Mutations in a nanobody directed at a Sphingomonas winged helix-turn-helix protein

Target sequence: MTLGDLRIDPVERRVEREGRAIALLPREYALLLHLARSAGRSIAREELLAAVWGLRFDPGTNVVEVHVSRLRAKLDRGFAAPMLVTDKGRGYRLIARADPQP

Starting nanobody sequence: QVQLQESGGGLVQPGGSLTLSCAASGYTDGIDATGWFRQAPGKENEGVAAINRRSGKTTYADSVKGRFTISRDNAKDTVYLRMNSLKPEDTAIYYCASIVIYPDGPDDDVYWGQGTQVTVSS

Modelled complex:
């Protein structure tokens, strides 16, 4: 799977950005994969809890926020543009690249 | 790793009360939140109540608000669900689950107990 600068190999669970390997823990990888499958769409934390953690009831945990922060640090550190953004009040979005200039 | 043990389930008449306990052991310092979930025969698992370990903030399903109270004793690593005014529709297996945040994460960060049966019969 390729999204702009990002390459995800689901068989080997390998992630590269601009040819650089990005080492992710299992939950960080699962989070990235879910966001990547919906690239460009803002994903609510409730959806991430259900899809990544199997929790359809929000227990008031910070687990999503913590893993987004860890993933963002690993995914975007050392690169010119961030790919993982927070849409305040809506959720999180993976920017595979801005749509080609329409 | 975190292990969870539920207790306190049983058979009760409508209008009765029960208190469930969820005792945690292992890496309990990493617990971020603990919740109670339930599953009745032929139905999906649903959340009932949850409590954040540090802040003590609580969340309840609409169906149990005013009847159920979740609380914690962090010194004993135990979370309680006090269930009052029980109804036949509260009949289910009740599970506790703890969400654990690790500094350098291991495999799983959601841990479930084995479940305890609550039966409310007329």
């Amino acid at each position: 799977m390729t999204l702009g600068d990002l390459r995800i190999d689901p068989v080997e669970r390998r992630v590269e950005r601009e040819g650089r390997a990005i080492a992710l823990l299992p939950r960080e990888y699962a989070l990235l994969l879910h966001l990547a499958r919906s690239a460009g769409r803002s994903i609510a934390r409730e959806e991430l809890l259900a899809a990544v953690w199997g929790l359809r009831f929000d227990p008031g945990t910070n687990v999503v926020e913590v893993h987004v922060s860890r993933l963002r640090a690993k995914l975007d550190r050392g690169f010119a543009a961030p790919m993982l953004v927070t849409d305040k009040g809506r959720g999180y979005r993976l920017i595979a690249r801005a749509d080609p200039q329409p | 790793q975190v292990q969870l043990q539920e207790s306190g389930g049983g058979l009760v008449q409508p209008g009765g009360s029960l208190t469930l306990s969820c005792a945690a052991s292992g890496y309990t310092d990493g617990i971020d939140a603990t919740g109670w979930f339930r599953q009745a025969p032929g139905k999906e698992n649903e959340g009932v109540a949850a409590i954040n370990r540090r802040s003590g903030k609580t969340t309840y399903a609409d169906s149990v608000k005013g009847r159920f109270t979740i609380s914690r004793d962090n010194a004993k690593d135990t979370v309680y669900l006090r269930m009052n005014s029980l109804k036949p529709e509260d009949t289910a297996i009740y599970y506790c689950a703890s969400i654990v945040i690790y500094p350098d994460g291991p495999d799983d960060d959601v841990y479930w107990g084995q479940g305890t049966q609550v039966t409310v019969s007329s």

The target was a winged helix-turn-helix domain-containing protein from Sphingomonas, possibly represented by a single domain. The site comprised helical residues (Pro26, Arg27, Trp53, Val63, Val66, His67 and Arg70), the loop residue Leu25, and a loop containing Leu55 and Phe57 through Asn62. Numbering is sequential along each chain rather than by an antibody scheme. All structures, and all gains or losses in binding, were computed rather than measured. Each candidate carried nanobody mutations made on the template, the best design up to that point.

The first candidate was Ile51Val/Asn52Thr, in CDR2. Ile51 had grazed target Pro59, and Asn52 had hydrogen-bonded to the backbone of target Gly60. The modelled interaction got stronger, and both mutations entered the template. Val51 made no steady contact, while Thr52 packed against Gly60. A compact side chain may fit well against glycine, although neither mutation was tested alone.

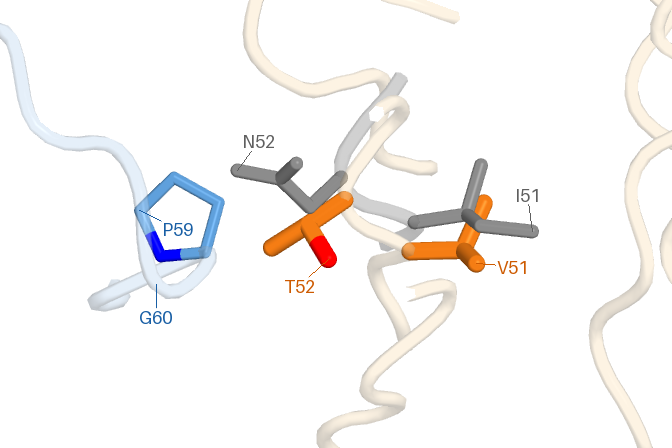
Asn52Thr and Ile51Val near target Pro59 and Gly60, with old side chains gray, new ones orange and target residues blue. These views use one predicted model apiece and draw its polar contacts as dashes; only those that persist from model to model count as bonds in the text.

Ile101Val/Pro103Ile/Asp109Leu altered CDR3. Ile101 had packed on target Asn62, Val63 and Val66, and the Pro103 backbone had hydrogen-bonded to target Arg70. Asp109 had formed a salt bridge with target Arg27 and a hydrogen bond with Trp53. The predicted effect was strongly negative, and no reliable complex emerged. Leucine cannot make either polar contact of Asp109, one plausible cause.

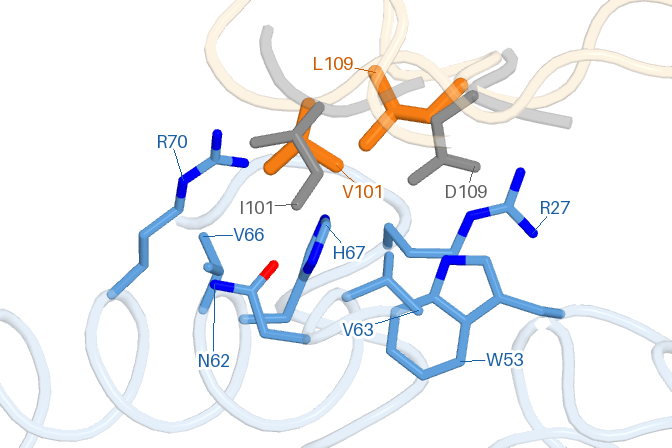
Ile101Val and Asp109Leu with target Arg27, Trp53, Val63 and Val66.

Thr59Pro/Asp109Glu changed a CDR2 residue lying against target Phe57, together with the partner of Arg27 and Trp53. The modelled interaction weakened. The new proline packed on target Phe57 and Pro59, and Glu109 kept the salt bridge but lost the bond to Trp53. The longer acid may have been unable to satisfy both partners.

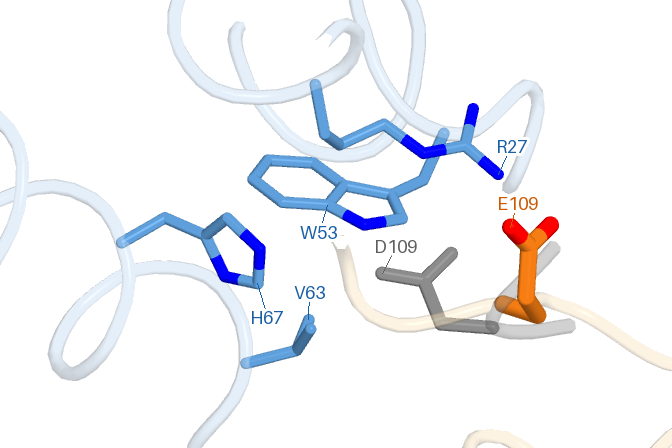
Asp109Glu with target Arg27, Trp53 and His67.

In Asp32Tyr/Ala50Leu/Asp109Thr, the Arg27 partner was replaced along with Ala50, which had rested on target Pro59, and CDR1 Asp32, which had hydrogen-bonded to target Thr61 and the Asn62 backbone. The predicted effect was large and negative. The nanobody could not be placed with confidence, perhaps because polar contacts were removed on both sides of the site.

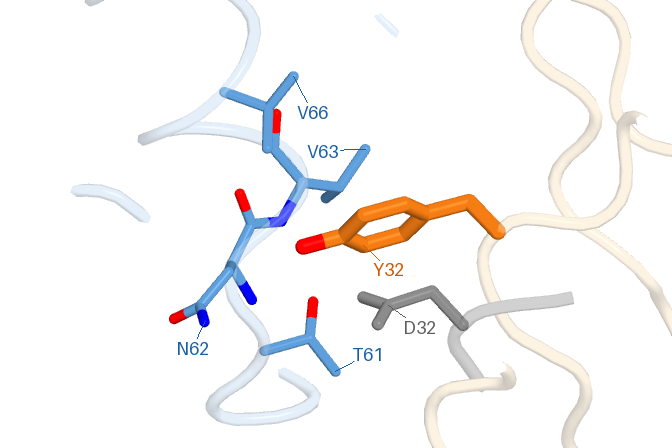
Asp32Tyr beside target Thr61 and Asn62.

Thr52Tyr/Pro106Ser replaced the threonine on target Gly60 and a CDR3 proline that had brushed target Leu25. The modelled interaction became much weaker, leaving the binding geometry uncertain. Tyrosine may have been too bulky beside the target loop, or serine may have loosened CDR3.

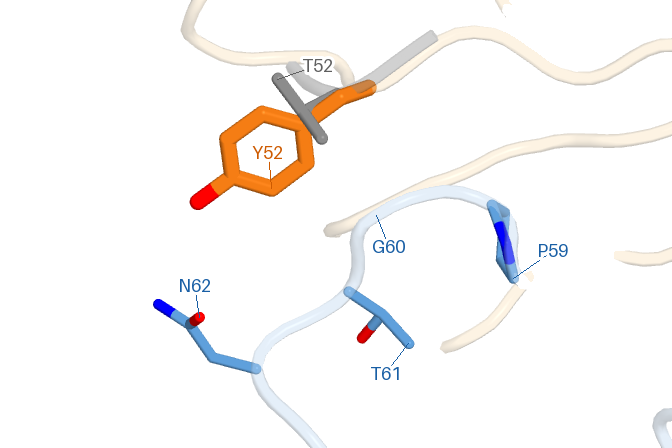
Thr52Tyr beside target residues Pro59 through Asn62.

Thr52Tyr/Ile99Val paired the same mutation at the Gly60 contact with shortening of CDR3 Ile99, which had packed on target Leu55, Pro59, Thr61 and Val63. Here the predicted effect was sharply negative. Tyr52 lay on Gly60 and Thr61, but Val99 no longer reached Leu55 or Pro59. Nanobody Asp107 gained contacts with target Leu25 and Arg27, and Asp108 with His67, while the hydrogen bonds to Arg70 from Pro103 and to Trp53 from Asp109 disappeared. Poorer hydrophobic packing and a shifted CDR3 may both have contributed.

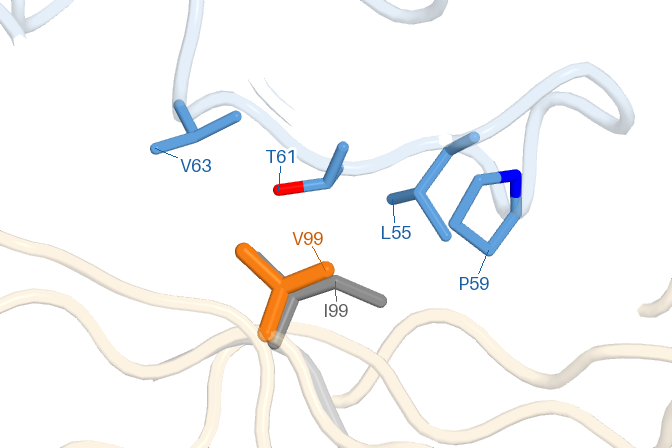
Ile99Val among target Leu55, Pro59, Thr61 and Val63.

Thr59Leu/Ile99Met/Gly105Leu involved the threonine on target Phe57, the isoleucine between target Leu55 and Val63, and a glycine skirting target Leu25 and Arg70. A much weaker interaction was modelled, with no dependable structure. Methionine is hydrophobic but unbranched, so shape may matter at position 99, though the leucines could also have been responsible.

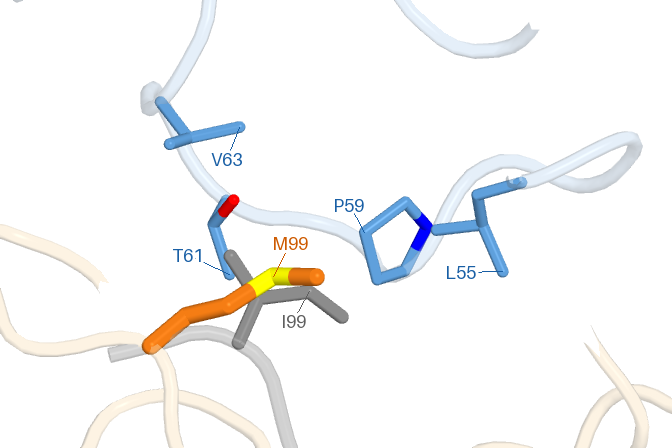
Ile99Met with target Leu55, Pro59, Thr61 and Val63.

Asp32Tyr/Asp104Met removed two acids, the first bonded to target Thr61 and Asn62 and the second only just touching target Leu25 and Arg70. The predicted effect was strongly negative, and the complex was poorly defined. Since Asp104 was peripheral, loss of the Asp32 hydrogen bonds seemed the likelier cause.

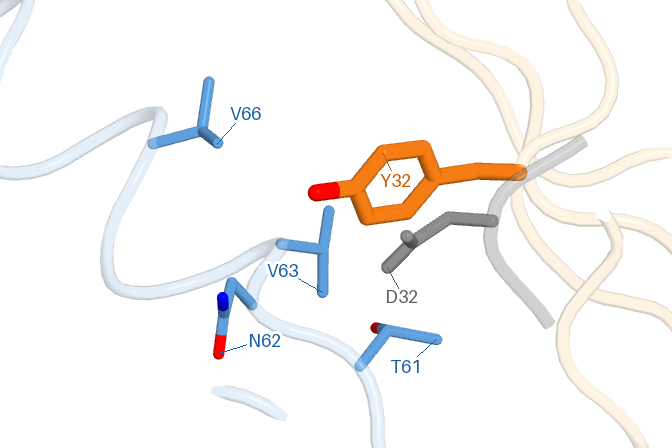
Asp32Tyr near target Thr61, Asn62, Val63 and Val66.

Ile99Gln/Tyr102His changed the residue packed on target Leu55, Pro59, Thr61 and Val63, and one whose backbone had bonded to target Arg70. The modelled interaction weakened greatly, and no credible arrangement was found. Histidine retains the backbone groups, whereas glutamine puts an amide on a largely nonpolar patch, which probably cost more.

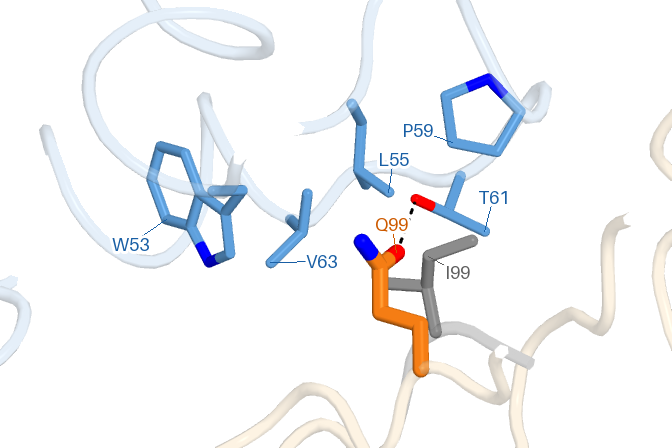
Ile99Gln with target Trp53, Leu55, Pro59 and Val63.

Ala50Tyr/Pro106Ile enlarged the side chains on target Pro59 and at the edge of target Leu25. Its predicted effect was negative. Tyr50 packed on target Phe57 and Pro59, Ile106 stayed peripheral, and nanobody Asp108 gained a hydrogen bond to target His67. However, Ala33 left target Thr61, and the bonds from Pro103 to Arg70 and from Asp109 to Trp53 were lost. The additions apparently did not repay the disturbance elsewhere.

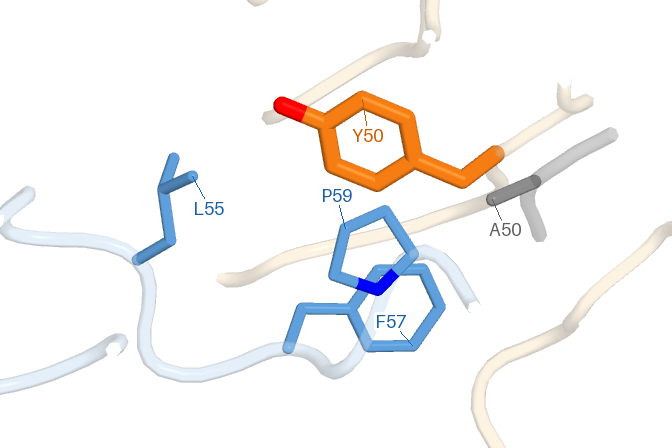
Ala50Tyr near target Leu55, Phe57 and Pro59.

Asp32Gly/Ile101Gln/Asp109Asn changed the residues that had engaged target Thr61 and Asn62, Val63 and Val66, and Arg27 and Trp53, respectively. The modelled interaction was far weaker, with no trustworthy placement. Glycine has no side chain for hydrogen bonding, glutamine suits valines poorly and asparagine lacks charge, so any of the three could have contributed.

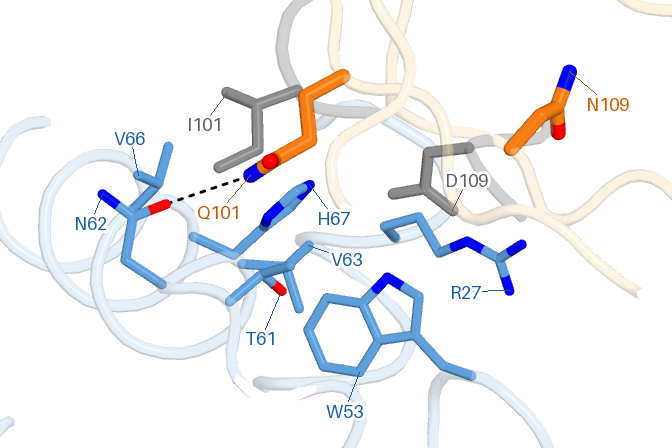
Ile101Gln and Asp109Asn with target Arg27, Trp53, Val63 and Val66.

Ala50Gly/Tyr102Gln/Gly105Tyr altered the alanine on target Pro59, the tyrosine whose backbone bonded to target Arg70, and the glycine near Leu25 and Arg70. The predicted effect was positive, and all three mutations joined the template. Gln102 kept the backbone bond, although Pro103 lost its own. Gly50 only grazed target Phe57 and Pro59, as Tyr105 did Leu25. These contacts did not explain the gain.

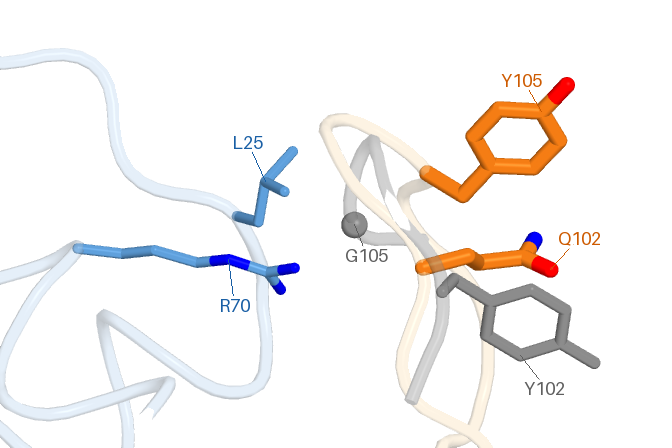
Gly105Tyr and Tyr102Gln near target Leu25 and Arg70.

Asp32Pro/Thr59Ile/Asp104Gly was made on this new template, where Asp32 still bonded to target Thr61 and Asn62, Thr59 lightly touched target Phe57 and Asp58, and Asp104 had no lasting contact. The modelled interaction got much weaker, and the nanobody's position was unresolved. Proline cannot supply the aspartate's hydrogen bonds and may also have distorted CDR1.

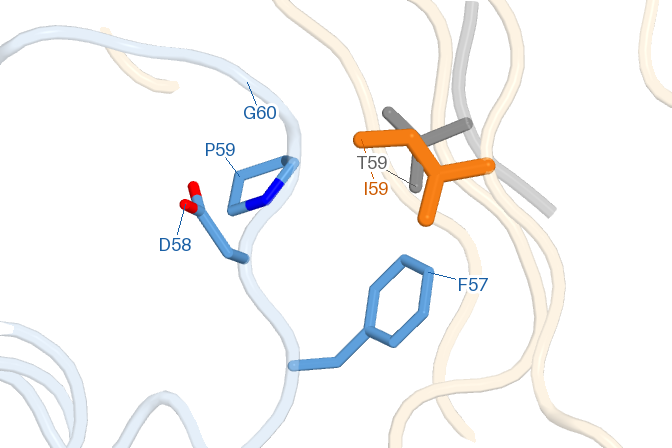
Thr59Ile near target Phe57, Asp58 and Pro59.

Asp32Gly/Thr59Ala/Pro103Leu combined removal of the side chain on target Thr61 and Asn62 with changes at marginal contacts to target Phe57, Asp58 and Arg70. The predicted effect was heavily negative, and no convincing complex formed. Loss of the Asp32 hydrogen bonds was again a reasonable suspect.

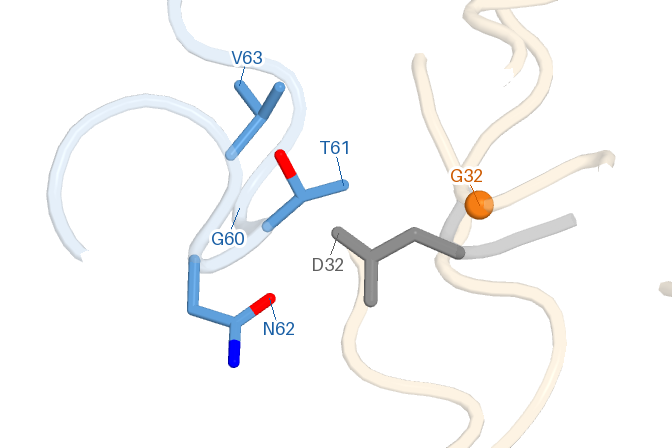
Asp32Gly beside target Gly60, Thr61 and Asn62.

Gly35Tyr/Pro103Leu replaced a CDR1 glycine that had skimmed target Pro59 and the proline close to target Arg70. The modelled interaction weakened substantially. Leu103 remained marginal, while Tyr35 packed on target Leu55, Phe57 and Pro59 and bonded to the Phe57 backbone. Nanobody Thr52 and Thr59 also reached target Pro59, but Ala33 lost Pro59 and Thr61, and framework Phe37 lost Phe57. The ring may have wedged the target loop away from its earlier partners.

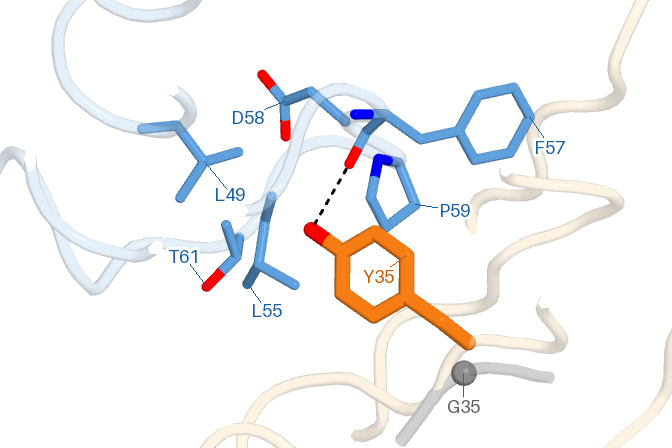
Gly35Tyr with target Leu55, Phe57 and Pro59.

Asp104Glu/Asp109Ile lengthened an acid with no steady contact and replaced one that paired with target Arg27 and hydrogen-bonded to Trp53 and His67. A large negative effect was predicted, without a reliable structure. As the first change was conservative and peripheral, loss of the carboxylate at 109 was the more probable cause.

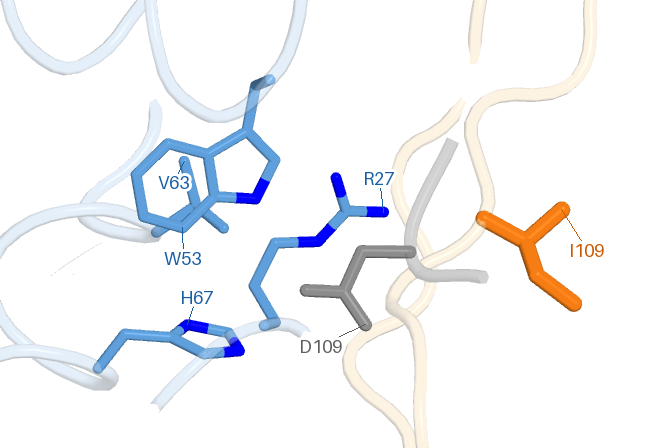
Asp109Ile among target Arg27, Trp53 and His67.

The best design overall carried Ala50Gly/Ile51Val/Asn52Thr/Tyr102Gln/Gly105Tyr. Its modelled interaction was stronger than that of the starting nanobody, and the interface was predicted with moderate confidence.

Final nanobody sequence: QVQLQESGGGLVQPGGSLTLSCAASGYTDGIDATGWFRQAPGKENEGVAGVTRRSGKTTYADSVKGRFTISRDNAKDTVYLRMNSLKPEDTAIYYCASIVIQPDYPDDDVYWGQGTQVTVSS

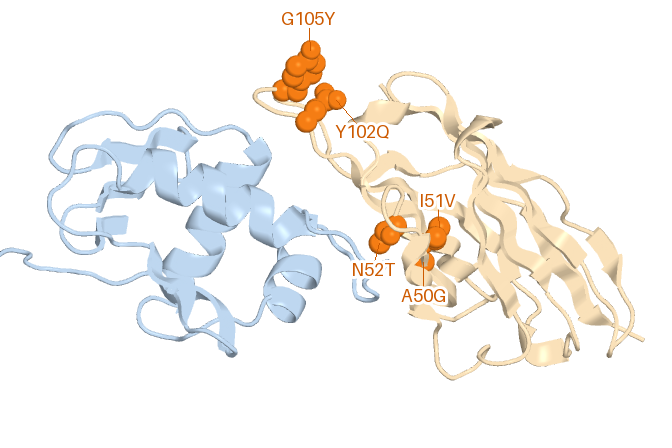
The final complex, with the target pale blue, the nanobody pale orange and side chains that differ from the start as orange spheres.

Because mutations always came in combination, preferences at single positions remain inferences. The predictions favored a hydrophobic center, with Ile99 on target Leu55, Pro59, Thr61 and Val63, and Ile101 on Val63 and Val66. Nanobody Val110 covered target Trp53 and Leu55, supported by framework Phe37 on Leu55 and Phe57 and Trp112 on Leu55. Two short acids flanked this center, Asp32 bonding to target Thr61 and Asn62, and Asp109 to Arg27, Trp53 and His67, with Asp108 adding a second salt bridge to Arg27. Target Arg70 was held through the backbone of residue 102, which accommodated tyrosine or glutamine.

Against the target loop around Pro59 and Gly60, the predictions favored small residues such as Ala33, Gly35, Gly50 and Thr52. They argued against bulky side chains at 35, 50 or 52, even ones that added contacts, against shorter, unbranched or polar replacements for the central isoleucines, and against replacing Asp32 or Asp109.